# Mutating a nanobody against a tautomerase family protein

The target is a tautomerase family protein from Oscillospiraceae, possibly one domain of it: MPIITVSYEKGQFTGDGQALLHGVREALTAAFSLPPDDVFTLLRVYEPEYVRFPKGQETSILVEVSCFSGRSAEQKERFFQLAARAVTDVGGDAEHMLAVVHDITMENWGVWGGQSAKKAFAPK

The starting nanobody, numbered sequentially like the target: QVQLQESGGGLVQAGGSLRLSCAASGITVNFYHTAWYRQTPGKQRERIAIIDPDGDEDYVDSVKGRFTISRDDAKNTMYLQMNSLIPEDTAVYYCNLLLIGFRSTDEFWGRGTQVTVSS

Backbone model:
Amino acid sequence: MPIITVSYEKGQFTGDGQALLHGVREALTAAFSLPPDDVFTLLRVYEPEYVRFPKGQETSILVEVSCFSGRSAEQKERFFQLAARAVTDVGGDAEHMLAVVHDITMENWGVWGGQSAKKAFAPK
Amino acid sequence: QVQLQESGGGLVQAGGSLRLSCAASGITVNFYHTAWYRQTPGKQRERIAIIDPDGDEDYVDSVKGRFTISRDDAKNTMYLQMNSLIPEDTAVYYCNLLLIGFRSTDEFWGRGTQVTVSS
């Protein structure tokens, strides 16, 4: 049930944004051993006036993942490597990819009409 | 494919201790609700201890303070430390992994290990 958000500036990455999103999704499911159908994916393409990257890094691709806690440092490192490859495979600038993994405990997730995931995903 | 192997059961005198282990292969235990169940003949299987992916533990009253559930992520193994055993703890003990996701549920069971507590 992770959430993936891929963000970039319009005109700086000119490849297929859906192919990029798909590649990053595949990177995450492989690194975290997840079913592909249990992942939310969002693509955010900013007009230049609404984003400011560090000077010389305007080609940046920002990858954010929100997921349940518990993945190892090694699993996260594999994700970063596979995500960078996914960026390169679609013509992106992997040198300026920034990837962030947010470990979020289950009490901080609302599911199924406003239930805490901590309670809703617990065995009965 | 996915296999859970319990070990550490056996015969023990009342007041004694045992440590049960459940080694997993084909799956990573720290992504799951991990639990120990026990069953005596003629009774339904009872969940006695559970640890969630956040590491929070819960126990039934009959074992609280005597039993401790834990995980070793590096060994992909979960444990049940059983102290101050009494004859009423005699049962087959099963390990269980459960993943409840947004769209799917995966559940796996071990084959069970016998624990016998003599007076």

All structures and binding outcomes here were computed, and none has been measured.

## The tip of CDR3

Round 1 tried F102W in CDR3, where the phenylalanine lay against the target's M1, F40 and W112. Carrying F102W, the binder was predicted to bind about as well as the starting design, which remained the current lead. The larger ring kept those partners and reached target V111, so the site apparently accommodated either aromatic.

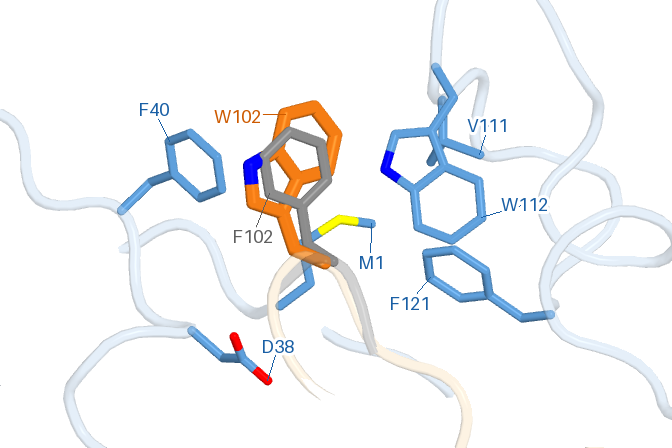
F102W near target M1, F40, V111 and W112, with the old side chain gray, the new one orange and target residues blue. Throughout, dashed lines are the polar contacts of just the one model drawn; a bond that most other predictions lack is treated as absent in the text.

## CDR1 and its neighbors

Round 2 made N30S/H33Y in CDR1. N30 hydrogen-bonded to the backbone of target G70, and H33 rested on target M106, A122 and P123. The pair was predicted to underperform the current lead and was dropped. The variant could not be placed reliably, so crowding by the larger tyrosine is only a guess.

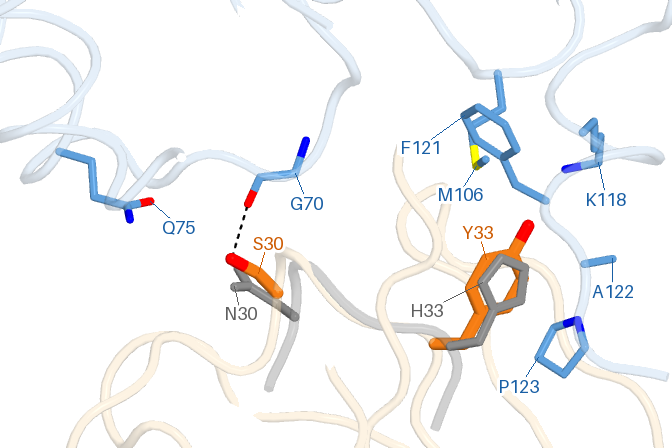
N30S/H33Y near target G70, M106, A122 and P123.

Round 3 combined F31D in CDR1 with I50E/D56N in CDR2. F31 leaned on target R71, I50 touched target P123, and D56 formed a salt bridge with target K118. Against the target, the set made for a worse predicted binder, with no dependable pose, and was discarded. Placing a charge beside proline or giving up the salt bridge could each have been costly.

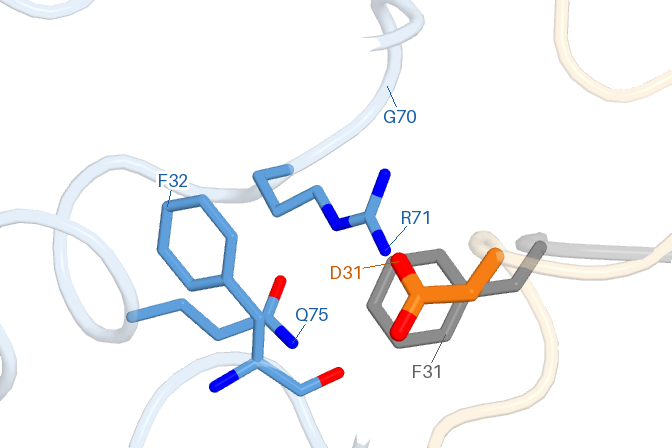
F31D near target F32, G70, R71 and Q75.

Round 4 tested F31N alone, again replacing the ring that lay against target R71. With it, predicted binding improved, and the variant became the current lead. N31 hydrogen-bonded to target R71 and to the backbone of target F32 and S33, while the binder's N30 gained a bond to target Q75. An amide can both donate and accept hydrogen bonds, which probably suited this polar patch better than a phenyl ring.

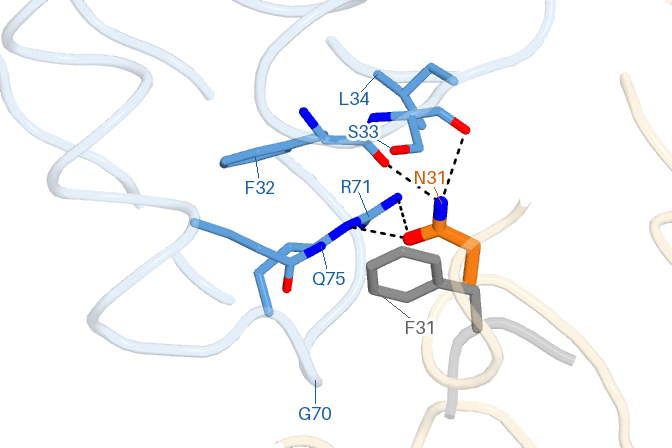
F31N near target F32, S33, R71 and Q75.

Round 5 paired N30S with D106V in CDR3. N30 now nestled against target G70 and bonded to its backbone and to target Q75; the binder's D106 only grazed target P35. The pair was predicted to match the current lead and was not kept. S30 retained just the backbone bond, and V106 had no lasting contact. The Q75 bond thus seemed dispensable, and H33Y became the likelier culprit in round 2.

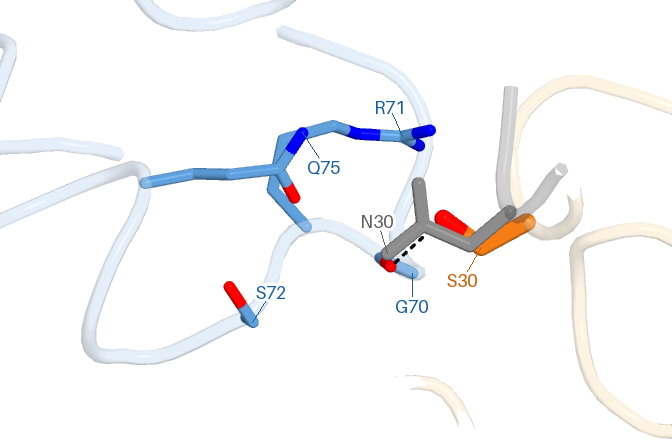
N30S near target G70, R71 and Q75.

## CDR3 beside the target's aspartates

Round 6 tried F102W/R103S. F102 sat among target M1, F40 and W112, while R103 lay against target D37 and bonded to target D38 through its own backbone. This made for a better predicted binder, the new current lead. W102 added target V111 and a backbone bond to D38, and S103 bonded to D38 through both backbone and side chain. Since F102W alone had been neutral, the gain probably needed the serine, perhaps because a small residue let the loop settle around the tryptophan.

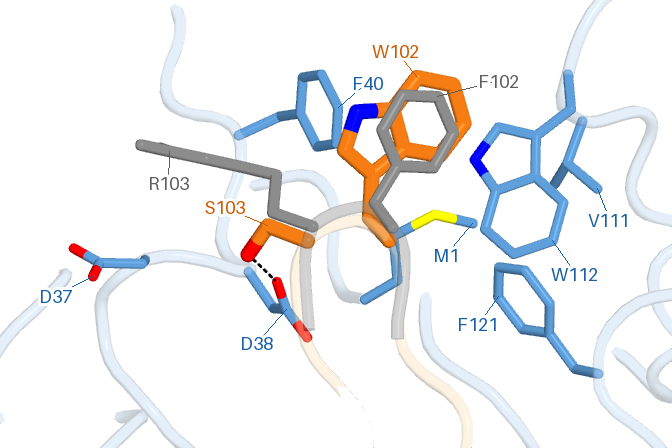
F102W/R103S near target D37, D38, F40, V111 and W112.

## The nonpolar patch and its edges

Round 7 changed all three loops with H33L/P53L/I100P. H33 touched target M106, A122 and P123, P53 touched target M106, and I100 touched target F121. Carrying these mutations, the binder was predicted to improve on the current lead and replaced it. L33 kept M106 and A122, while L53 and P100 kept their partners and both reached target F68. Elsewhere, the binder's N31 met target L34, its D52 met M106, and its framework R47 shifted a backbone bond from target K124 to P123, which the binder's I50 and L98 released. Covering the F68 ring plausibly helped, although no single mutation can be credited.

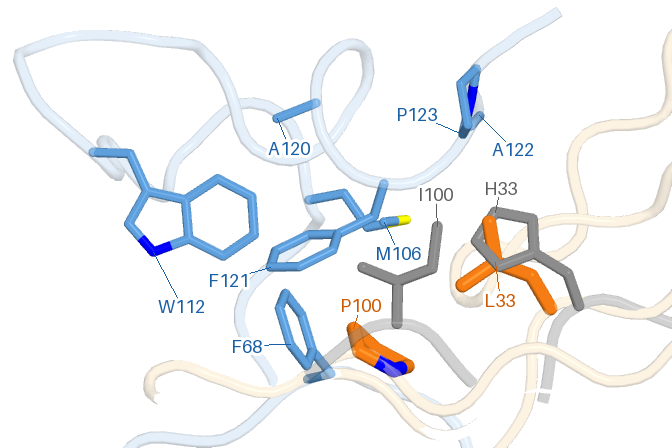
H33L and I100P near target F68, M106, F121 and A122.

Round 8 made L98F/P100A in CDR3, where L98 brushed target F121 and P100 lay against target F68 and F121. The pair was predicted to fall short of the current lead and was rejected. F98 reached target A122 and P123, but A100 lost F68, and the binder's D52 and L99 left target M106 and P35, respectively. Alanine may have supplied too little surface and rigidity, or the new ring may have displaced the loop.

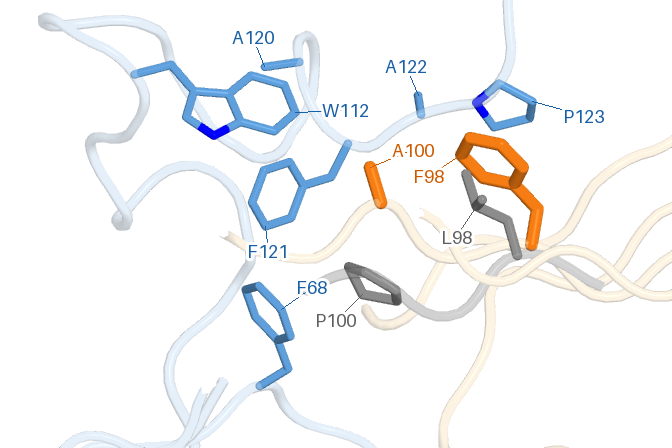
L98F/P100A near target F68, F121, A122 and P123.

Round 9 tried N31R/L33F/S103T. N31 held its hydrogen bonds to target F32, S33 and R71, L33 touched target M106 and A122, and S103 by now only skimmed target D38. The result was a far worse predicted binder, and the current lead stood. R31 traded its bonds for one to the backbone of target S69 and brought positive charge close to target R71, while the binder's N30 lost target Q75. F33 added target F121 and P123, and T103 bonded to D38. Charge repulsion and the broken network probably outweighed these additions, though the bulky F33 was also suspect.

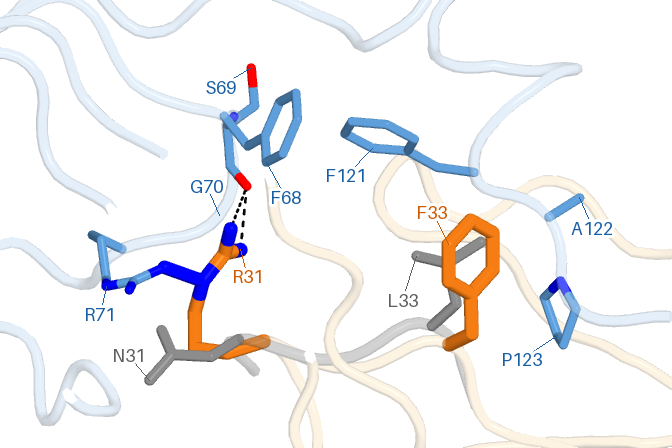
N31R and L33F near target S69, R71, F121 and P123.

Round 10 combined D54E in CDR2 with L98F/L99D. D54 fitted against target T105 and M106, bonded to the M106 backbone and formed a salt bridge with target K118. L98 brushed target F121, and L99 rested on target P35. With this set, predicted binding was severely impaired and the pose uncertain, so it was abandoned. Glutamate keeps the charge but may have overshot aspartate's partners; a charged residue at 99 or a ring at 98 could also have hurt.

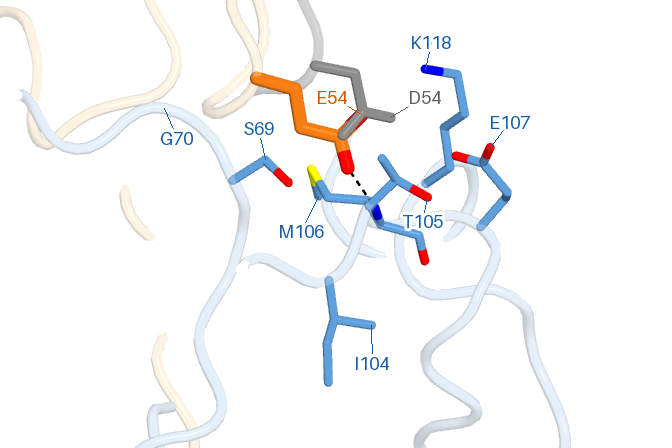
D54E near target T105, M106 and K118.

## The middle of CDR3

Round 11 tested S103N, at a serine in only slight contact with target D38. It was predicted to equal the current lead and was not adopted. Asparagine engaged D38 just as little, suggesting that serine's particular hydrogen bond was not essential.

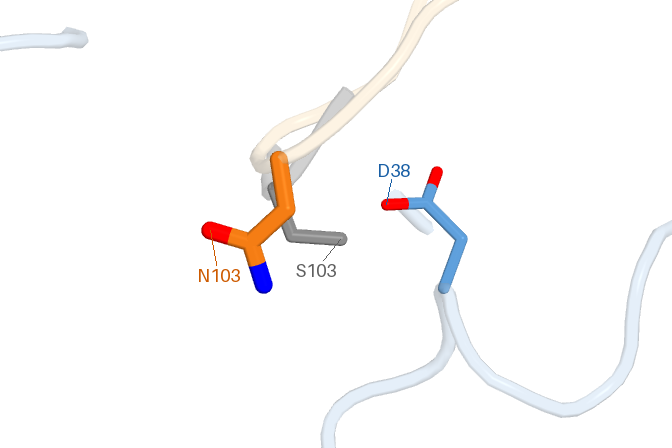
S103N beside target D38.

Round 12 made G101R/S104G. G101 lay at the fringe of target M1, D38, W112 and F121, and S104 grazed target D38. Against the target, the pair made for a better predicted binder and became the current lead. R101 lay along target P35 and D38 and formed salt bridges with both D37 and D38, while G104 only brushed target W112 and F121. Charge pairing was the likely benefit, although glycine may have helped the loop bend. The arginine formerly at 103 had made no such bridges, so placement seemed to matter as much as charge.

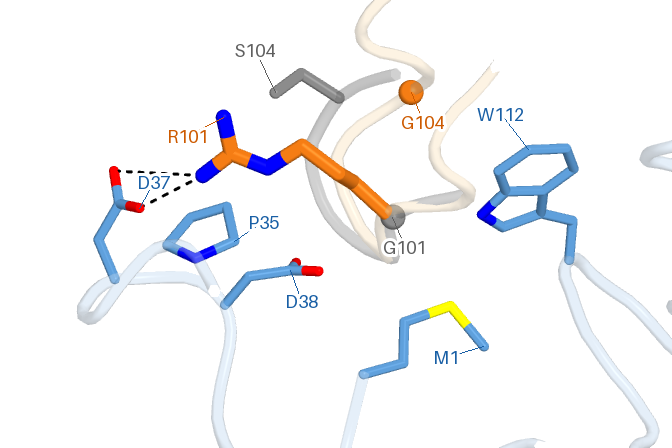
G101R/S104G near target P35, D37, D38 and W112.

## CDR2 and the periphery

Round 13 tried L33F/L53G. L33 touched target M106 and A122, and L53 spanned target F68 and M106. Carrying both mutations, the binder was predicted to be much weaker than the current lead, and neither was kept. F33 again added target F121 and P123, but G53 lost both partners and merely grazed target S69 and G70. The binder's N31 also lost its hold on target F32, S33 and L34. Removing leucine probably uncovered nonpolar surface, and the larger ring may have pushed CDR1 out of place.

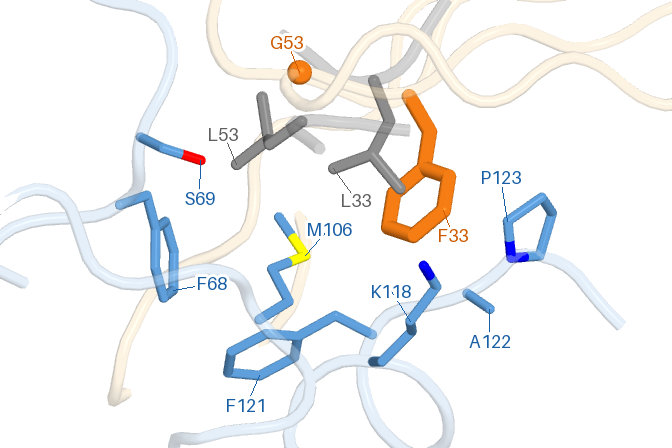
L33F/L53G near target F68, M106, F121 and P123.

Round 14 made T28I/D58E/T105P, one mutation per loop. T28 skimmed target S33 and Q75, D58 skimmed target K124, and the binder's T105 rested on target F121. The set was predicted to perform much like the current lead, which stayed. I28 settled against S33, E58 had no persistent partner, and P105 kept F121. The binder's Y37 and L98 also gained contact with target K124 and F121, respectively, but these peripheral additions apparently mattered little.

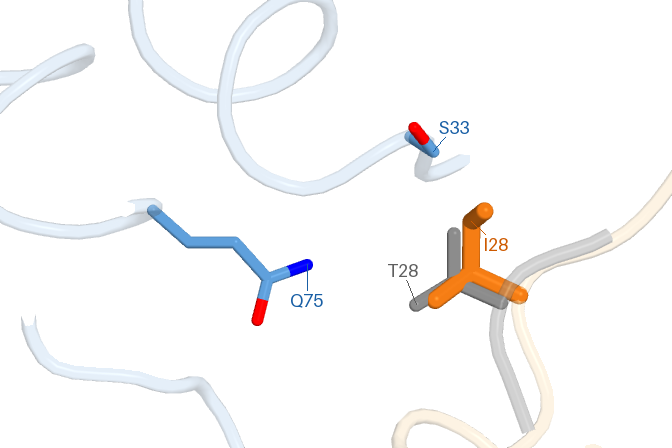
T28I near target S33 and Q75.

Round 15 tried D54P/D58F in CDR2. D54 engaged target T105, M106 and K118, whereas D58 hardly reached target K124. This made for a far worse predicted binder, with no trustworthy pose, and was set aside. Proline can form neither aspartate's salt bridge nor its side-chain hydrogen bonds. Together with round 10, this suggested that D54 was important, though it was never mutated alone.

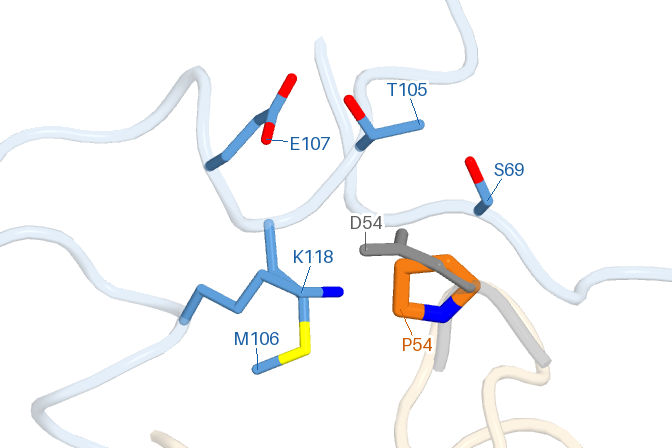
D54P, laid onto the earlier design's pose, near target T105, M106 and K118.

## The flanks of CDR3

Round 16 combined V29I in CDR1 with L98I/T105P. V29 had no stable target contact, L98 brushed target F121, and the binder's T105 lay against that same ring. Predicted binding was essentially unchanged, and the current lead was retained. Each new residue behaved like its predecessor, as is plausible for modest changes at the edge of an interface.

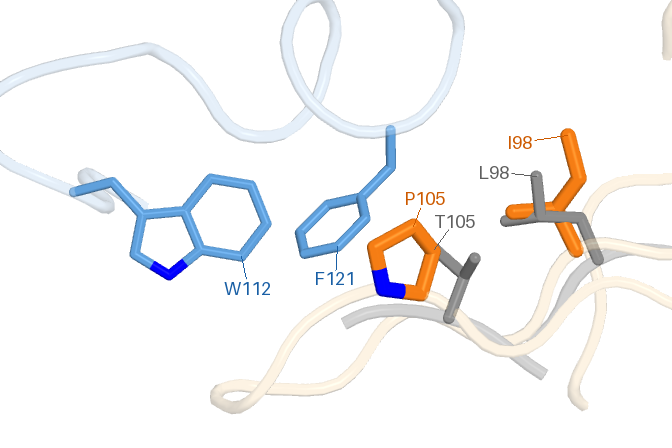
L98I/T105P near target W112 and F121.

Round 17 tested L98I/T105P without V29I, replacing the same light and firmer contacts with target F121. The pair was predicted to match the current lead and was not carried forward. P105 kept F121, and this time I98 reached target P123. Both positions seemed tolerant of these substitutions.

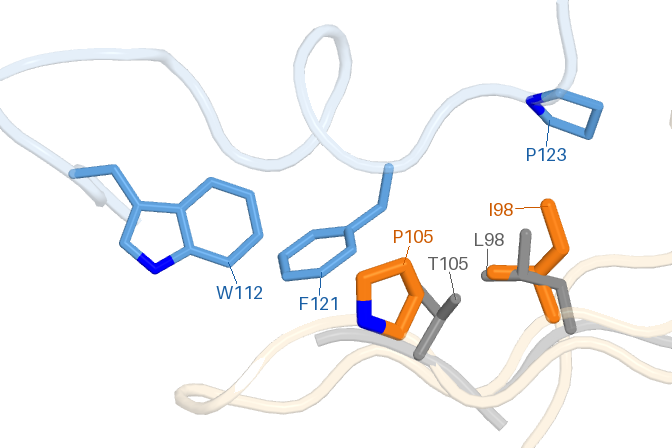
L98I/T105P near target W112, F121 and P123.

## The whole interface

The best design was the lead from round 12, carrying F31N/H33L/P53L/I100P/G101R/F102W/R103S/S104G. It had a confidently modelled interface and was predicted to bind far better than the starting nanobody.

Its sequence: QVQLQESGGGLVQAGGSLRLSCAASGITVNNYLTAWYRQTPGKQRERIAIIDLDGDEDYVDSVKGRFTISRDDAKNTMYLQMNSLIPEDTAVYYCNLLLPRWSGTDEFWGRGTQVTVSS

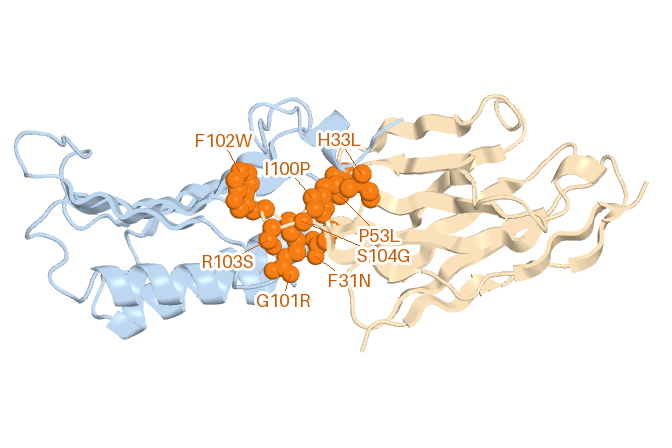
The final complex, with the target pale blue, the binder pale orange and side chains that differ from the start as orange spheres.

The predictions favored polar residues at the two ends of a nonpolar patch. In CDR1, the binder's N31 supplied a neutral amide for target R71 and the backbone of F32 and S33, the only gain traced to a single mutation. In CDR2, the binder's D52, D54 and D56 supplied acids for target K118, with D54 also bonding to the target's M106 backbone.

On the patch itself, the predictions favored moderately sized nonpolar side chains: the binder's L33, L53 and P100 covered target F68, M106, F121 and A122. The rest of CDR3 was best served by L99 against target P35, an arginine at 101 for target D37 and D38, a large aromatic at 102 among target M1, F40, V111 and W112, and a small polar residue at 103.

The predictions disfavored designs with a charge at binder position 31 or 99, a tyrosine or phenylalanine at 33, a phenylalanine at 98, a smaller residue at 53 or 100, or a replacement for D54 or D56. These warnings all came from combined mutations, so each is provisional. Extra contacts at the periphery brought no clear predicted gain.